# Minibinder replacements against an IS21-like transposase protein

The target is the bacterial "transposase for insertion sequence element IS21-like C-terminal domain-containing protein", possibly just one domain of it.

Target sequence: MRVHIDYHVEVDGHFYSVPYQLVKHQLEVRLTGQTVECFHANQRVASHLRSLHKGRHTTQTEHMPKSHREHAEWTPQRLIRWAEQTGPNTAGVIAYILGRRIHPQHGFRACLGILRLSKQHGEARLEAACQRALALGACSYKSLESILRQGLERLPLAQQNLPLLPDEHINLRGPGYYH

Starting minibinder: QTLAEQIYETTMRFWDVVDAGEYDEAAHRRFRRALDRAENRFWDLEEKGLMTEEQKADARSAYMYLSKLVAQEKARQ

Computed backbone of the complex, before any changes:
Amino acid sequence: MRVHIDYHVEVDGHFYSVPYQLVKHQLEVRLTGQTVECFHANQRVASHLRSLHKGRHTTQTEHMPKSHREHAEWTPQRLIRWAEQTGPNTAGVIAYILGRRIHPQHGFRACLGILRLSKQHGEARLEAACQRALALGACSYKSLESILRQGLERLPLAQQNLPLLPDEHINLRGPGYYH
Amino acid sequence: QTLAEQIYETTMRFWDVVDAGEYDEAAHRRFRRALDRAENRFWDLEEKGLMTEEQKADARSAYMYLSKLVAQEKARQ
Repeated sequence: MRVHIDYHVEVDGHFYSVPYQLVKHQLEVRLTGQTVECFHANQRVASHLRSLHKGRHTTQTEHMPKSHREHAEWTPQRLIRWAEQTGPNTAGVIAYILGRRIHPQHGFRACLGILRLSKQHGEARLEAACQRALALGACSYKSLESILRQGLERLPLAQQNLPLLPDEHINLRGPGYYH
Repeated sequence: QTLAEQIYETTMRFWDVVDAGEYDEAAHRRFRRALDRAENRFWDLEEKGLMTEEQKADARSAYMYLSKLVAQEKARQ
């Protein structure tokens, strides 16, 4: 079994972590009804309870490099830092969306969609739309897409001081929005 | 554009295909090949010393996220 850059091996459709130092190596895997055991150079390097959940990952934290373990806990901060390349208002919208959720991963897809808007409309237009969204309290993918589609980011905020847009509905697109 | 950002762009295309109801075996193979290409690019950049430790961590996280989505979608079929 080949170890991928995410320190996992696939066995019967399930992904099991192994020590990150073994990335690129081939491991020998032994299966029982209850365990998955991984061997390298005749030494056991990992042991997991066998899972029948196909398409899922089982990760032991000690297999991850320290920097990646810390990064996984900082994934919202990485998205915010990526948004800073567009501008502070874009970063503010991303931080707002991720900060309102008990499970920030529920906002992750929306945030990636918002960052994709810079590719479609340009960074300057996205940053201006995010400035408007923050001022109006309408920080969602649908609100930003609507602002950009209608060109509203070009209007002065003082002359547009009444928020006419309702809060965007949660029916953004795709069944994955509410995971 | 960083490798992590390229992988996240692929993730957005994955969702486009899933949302359109077009995720079939051919689409699955396309995203598996995209994961393989991302991994090969990771090693090319690493060998050339072109990534910081933070960039490597970012790319691994983006890879893991897409890998999970691709595996989960295959399991739903």

All structures and binding changes here are a computational model's predictions, not measurements.

## Aspartate in place of Met12, asparagine in place of Tyr65

With aspartate in place of Met12 on helix 1 and asparagine in place of Tyr65 on helix 3, the design is a better predicted binder than the starting one. Met12 lay against the target's Leu112 and Arg116, and Tyr65 against its Phe108. Now the binder sits differently: Asp12 meets the target's His106 and hydrogen-bonds to the Gly107 backbone, while Asn65 hydrogen-bonds to target Glu73 and touches Gln105. The binder's Glu5 also gains a salt bridge to target Arg116.

Short polar side chains plausibly suit these polar loops, but neither replacement can take the credit alone. This design becomes the current lead.

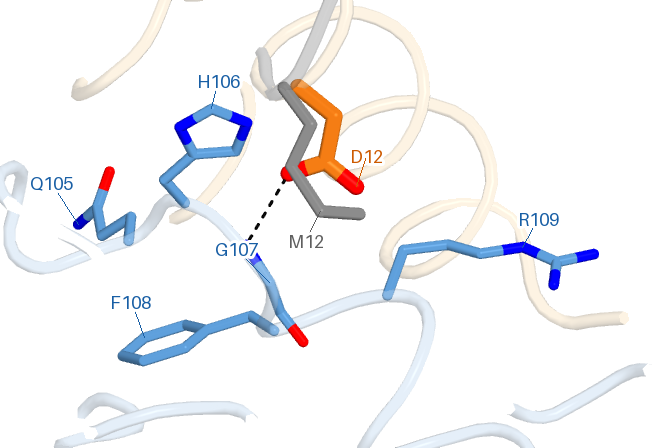
Aspartate in place of Met12 near target residues Gln105 to Arg109, with the old binder laid onto the new pose, the old side chain gray, the new one orange and target residues blue. Dashes in these pictures mark polar contacts in a single prediction; the text counts only contacts that most of the models share.

## Threonine in place of Asp58, leucine in place of Gln72

Threonine in place of Asp58 and leucine in place of Gln72, both on helix 3, give a much poorer predicted binder. Asp58 hydrogen-bonded to the target's His71, whereas Thr58 rests against its Trp74. Leu72 settles on target Gly55, which the glutamine only grazed.

Elsewhere, the binder's Asp12, Asp19 and Arg32 lose their bonds to the target's Gly107, His103 and Glu10, respectively. The new nonpolar contacts seem poor compensation for those polar ones. Neither replacement is kept.

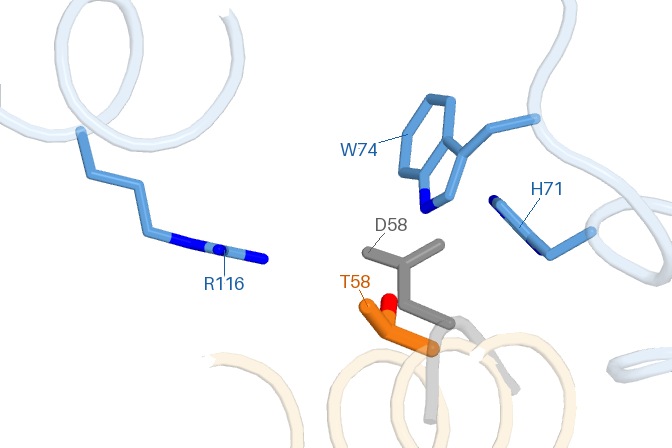
Threonine in place of Asp58, with the target's His71, Trp74 and Arg116.

## Arginine in place of Lys68

Arginine in place of Lys68 on helix 3 ranks lower than the current lead. Both side chains are long and positive, and both lie against the target's His57, so the contacts do not explain the drop. Lysine stays.

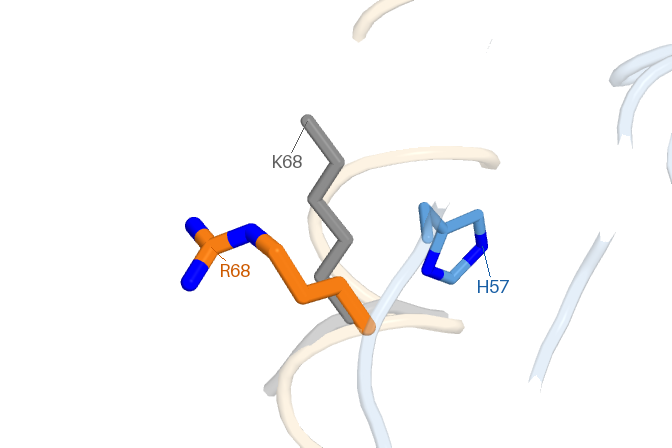
Arginine in place of Lys68 beside the target's His57.

## Serine in place of Ala57

The design with serine in place of Ala57 is a poorer predicted binder. On helix 3, the alanine's methyl group rested against the target's His71, but serine only brushes target Ser67 and His68. The binder's neighboring Asp58 also loses its hydrogen bond to His71. Despite new polar contacts farther along the helix, loosening this patch may be the cost. The current lead is unchanged.

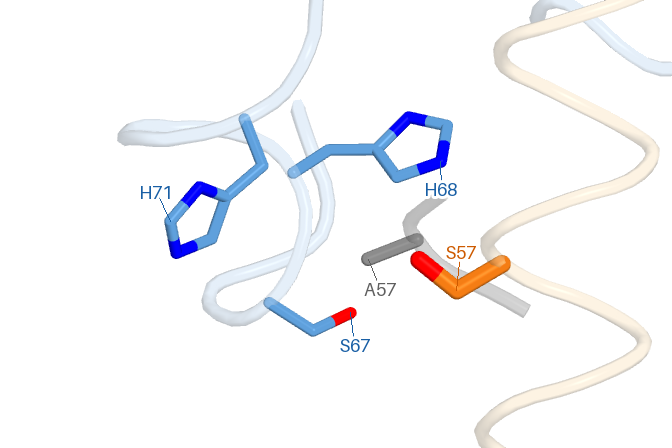
Serine in place of Ala57, near the target's Ser67, His68 and His71.

## Leucine in place of Gln72

On its own, leucine in place of Gln72 ranks lower. Glutamine skimmed the target's Gly55 and Arg56, and leucine does no more than skim its Lys54 and Gly55, so a hydrophobic group probably finds little to bury here. The binder's Asp12 again loses its bond to the target's Gly107 backbone.

The drop is smaller than when leucine came with Thr58, which suggests that threonine added to that loss. Gln72 is retained.

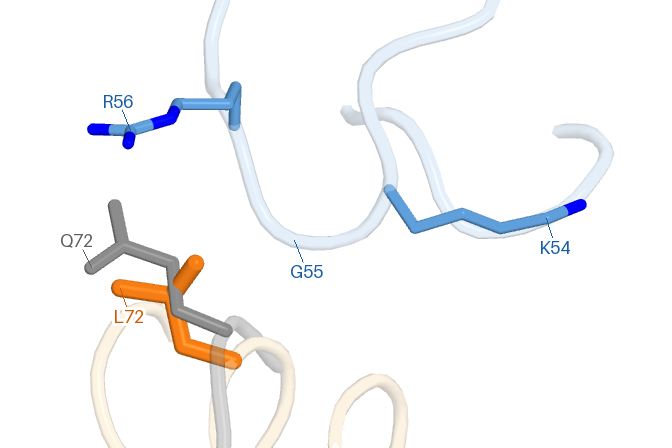
Leucine in place of Gln72, with the target's Lys54, Gly55 and Arg56.

## Valine in place of Glu9

Putting valine in place of Glu9 on helix 1 makes a poorer predicted binder. Either residue touches the target's Arg109, but valine removes a negative charge beside that arginine. The binder also loses the salt bridge from Glu5 to target Arg116 and the bond from Asp12 to target Gly107. New salt bridges form elsewhere, though apparently not enough to offset this disturbance of helix 1. Valine is dropped.

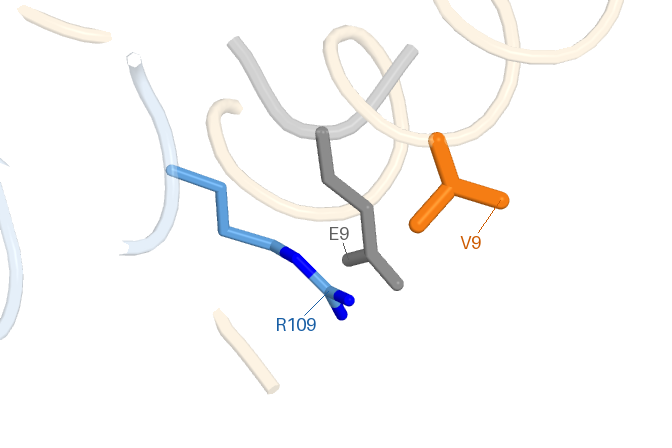
Valine in place of Glu9 next to the target's Arg109.

## Leucine in place of Trp43

Leucine in place of Trp43 on helix 2 ranks higher. Tryptophan covered the target's Ile5, Val23 and Lys24, and the smaller leucine keeps Ile5 and Lys24. Over on helix 1, the binder's Trp15 now touches target Pro104 and hydrogen-bonds to its backbone, although the binder's Arg32 and Arg60 give up some contacts.

Leucine may supply enough hydrophobic surface for Ile5 while letting the rest of the binder settle better. The current lead now carries Leu43.

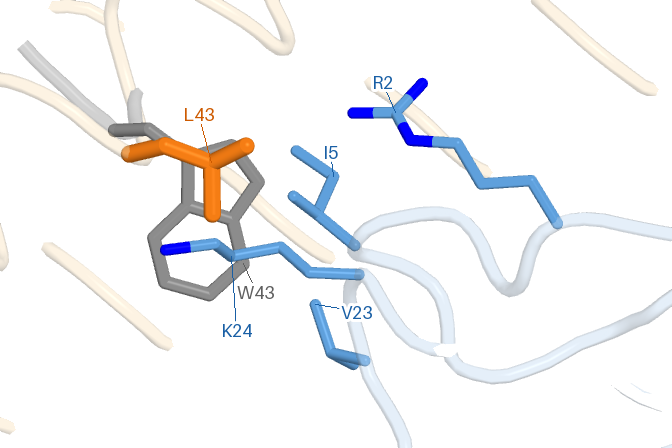
Leucine in place of Trp43, with the target's Arg2, Ile5, Val23 and Lys24.

## Serine in place of Ala57, with Leu43 present

This time, serine in place of Ala57 ranks about level with the current lead. Alanine touched the target's His68 and His71, and serine holds on to His71. Keeping that contact, which it lost before, may be why it is tolerated here. Alanine stays.

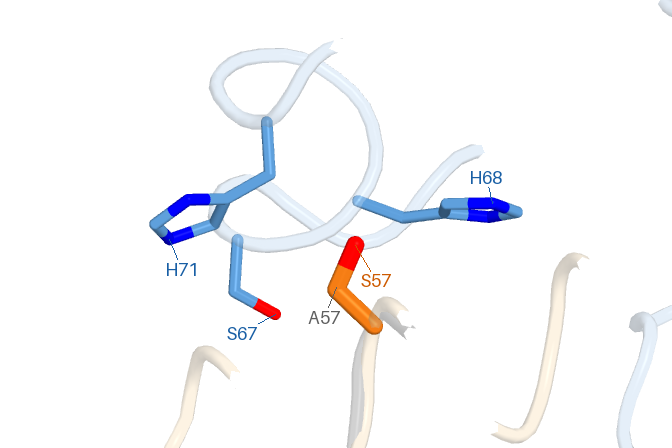
Serine in place of Ala57 in the Leu43 design, with the target's Ser67, His68 and His71.

## Aspartate in place of Gln72

Aspartate in place of Gln72 leaves predicted binding essentially unchanged. In the current lead, glutamine hydrogen-bonds to the backbone of the target's Gly55. Aspartate trades that for a salt bridge to target Arg56, while the binder's Trp15 loses its hold on target Pro104. It looks like an even exchange at a site that suits polar groups, and it is not carried forward.

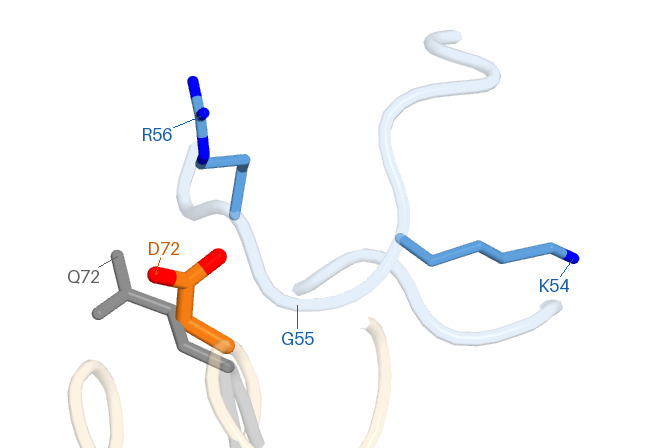
Aspartate in place of Gln72, near the target's Lys54, Gly55 and Arg56.

## Arginine in place of Glu39

With arginine in place of Glu39 on helix 2, the design ranks far lower. Glutamate fitted against the target's His4 and Ile5, hydrogen-bonding to His4 and the Ile5 backbone. Arginine reaches the backbone of target Val3 and Val23 instead, and brings its positive charge close to target Arg2. The binder also loses the contacts of Leu43 with target Ile5 and of Trp15 with target Pro104.

Charge repulsion and the loss of the glutamate's hydrogen bonds are the likely causes. Glu39 remains.

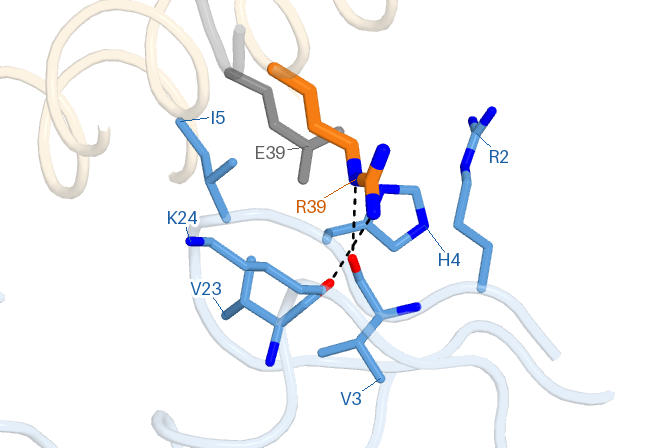
Arginine in place of Glu39, with the target's Arg2 to Ile5, Val23 and Lys24.

## Tryptophan in place of Leu69

Tryptophan in place of Leu69 on helix 3 yields a better predicted binder. Leucine hardly reached the target's Pro104 and Gln105, while the larger indole lies against both. Proline is a good partner for an aromatic face, so filling this gap probably explains the gain.

The binder's Tyr8 also picks up target Trp74, and its Asp16 hydrogen-bonds to target His106. This design takes over as the current lead.

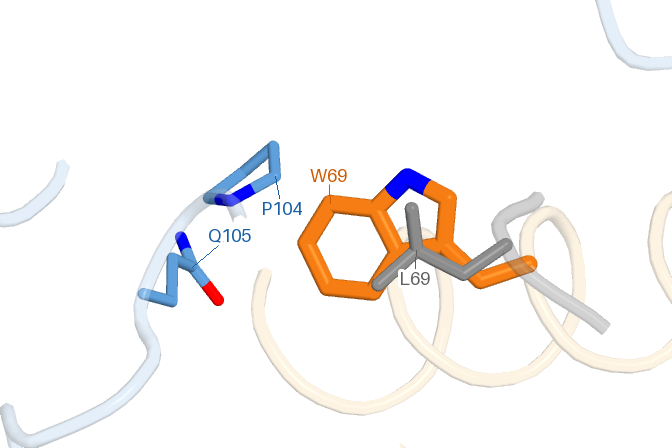
Tryptophan in place of Leu69, with the target's Pro104 and Gln105.

## Arginine in place of Lys68, with Leu43 and Trp69 present

In this setting, arginine in place of Lys68 ranks about the same as the current lead. It keeps the lysine's contacts with the target's Gly55 and His57, reaches target Phe15 and adds a hydrogen bond to His57. The extra contacts bring no predicted advantage, so lysine stays.

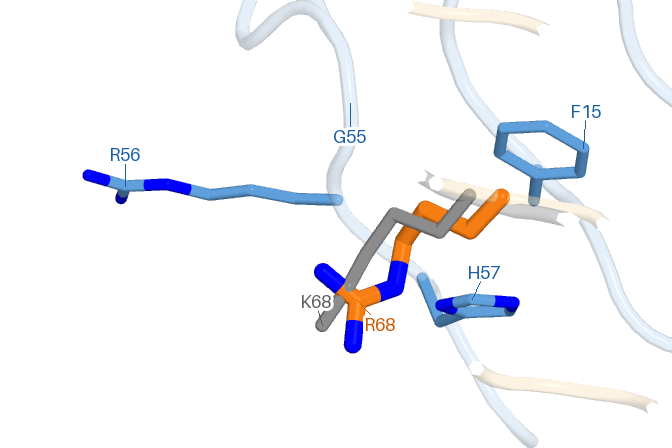
Arginine in place of Lys68, with the target's Phe15, Gly55, Arg56 and His57.

## Phenylalanine in place of Asp19 and of Met64

A design with phenylalanine in place of both Asp19 on helix 1 and Met64 on helix 3 is a far poorer predicted binder. Phe19 touches the target's His103 and His106 but cannot make the aspartate's hydrogen bond to His103. Phe64 keeps the methionine's contacts with target Asp6, His8 and His57, and extends to Ala72 and Glu73.

The binder moves on the target, and its Glu5 loses the salt bridge to target Arg116. Rigid rings may fit these polar surroundings badly, but the blame cannot be divided between them. Both are discarded.

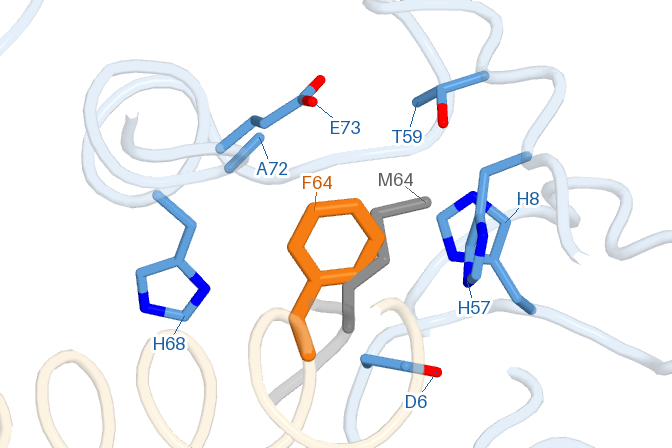
Phenylalanine in place of Met64, with target residues including Asp6, His8, His57, Ala72 and Glu73.

## Aspartate in place of Glu5

Aspartate in place of Glu5 on helix 1 neither raises nor lowers the ranking appreciably. The shorter acid still touches the target's Arg109 and forms the salt bridge to its Arg116, suggesting that charge matters more than length here. The current lead keeps glutamate.

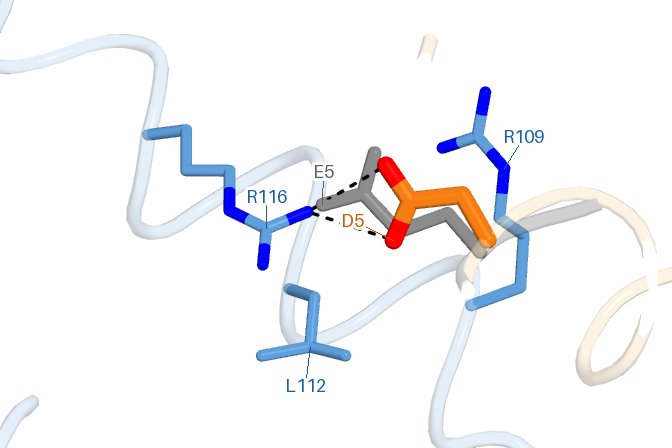
Aspartate in place of Glu5, with the target's Arg109, Leu112 and Arg116.

## Tryptophan in place of Phe42, glycine in place of Asp58

Tryptophan in place of Phe42 together with glycine in place of Asp58 ranks roughly even with the current lead. On helix 2, tryptophan leans on the target's Ile5 as phenylalanine did. Glycine gives up the hydrogen bond to target His71, so that bond may be dispensable, although opposing effects of the two replacements could be cancelling. Neither is adopted.

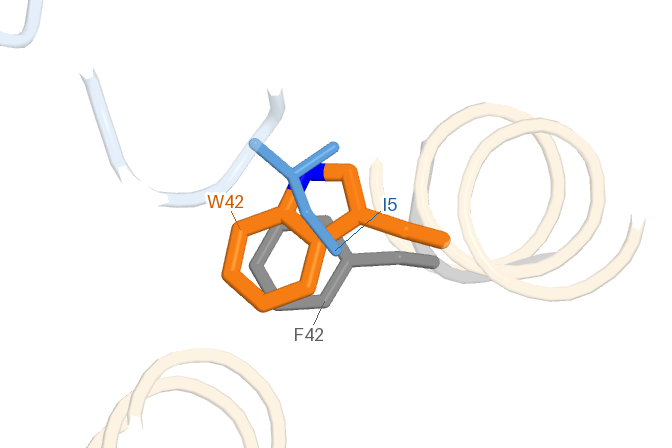
Tryptophan in place of Phe42 beside the target's Ile5.

## Arginine in place of Ser67

The design with arginine in place of Ser67 on helix 3 ranks higher. Serine made only glancing contact with the target's Asp6 and Phe15. Arginine stretches along target His4 and Asp6, forms a salt bridge with Asp6 and hydrogen-bonds to the His8 backbone.

Its reach and complementary charge probably account for the gain, which comes even though the binder's Asp58 lets go of target His71. This becomes the current lead.

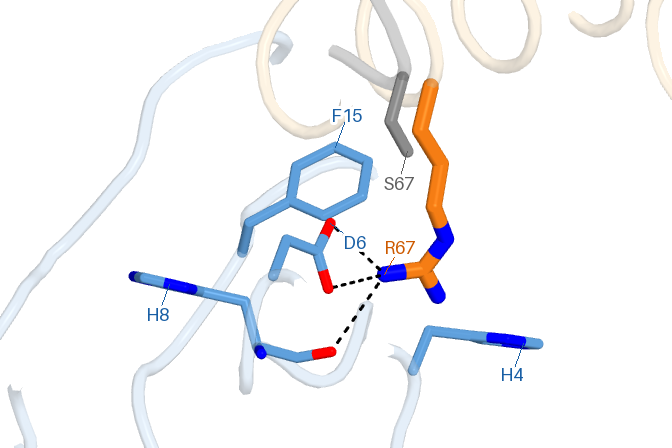
Arginine in place of Ser67, with the target's His4, Asp6, His8 and Phe15.

## The resulting design

The best design overall carries Asp12, Leu43, Asn65, Arg67 and Trp69. It is a far better predicted binder than the starting design, and its interface is modelled with confidence.

Final sequence: QTLAEQIYETTDRFWDVVDAGEYDEAAHRRFRRALDRAENRFLDLEEKGLMTEEQKADARSAYMNLRKWVAQEKARQ

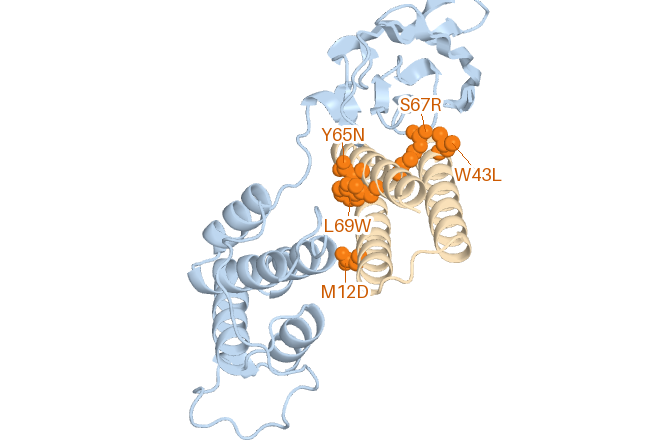
The final complex, with the target pale blue, the binder pale orange and side chains that differ from the start as orange spheres.

## What this target wants from a binder

On helix 1, the predictions favor acids facing the target's arginines and histidines: either acid at position 5, glutamate at 9 and aspartate at 12, the last introduced together with Asn65. The binder's Asp16 and Asp19 add hydrogen bonds, and its Tyr8 and Trp15 provide aromatic packing, though none of these was replaced on its own.

On helix 2, they favor Glu39 for the target's Arg2, His4 and Ile5 backbone, with an aromatic at 42 and leucine over tryptophan at 43 to cover the Ile5 side chain.

On helix 3, they favor arginine at 67 for target Asp6, tryptophan at 69 for target Pro104 and Gln105, and a polar residue at 72. Alanine at 57 and lysine at 68 do at least as well as serine and arginine, respectively.

The predictions argue most strongly against arginine at 39, the Phe19 and Phe64 pair, and the Thr58 and Leu72 pair, and also against Val9 or Leu72 alone. Added bulk is favored where a short side chain leaves a matching partner out of reach, but extra contacts alone do not guarantee a better predicted binder.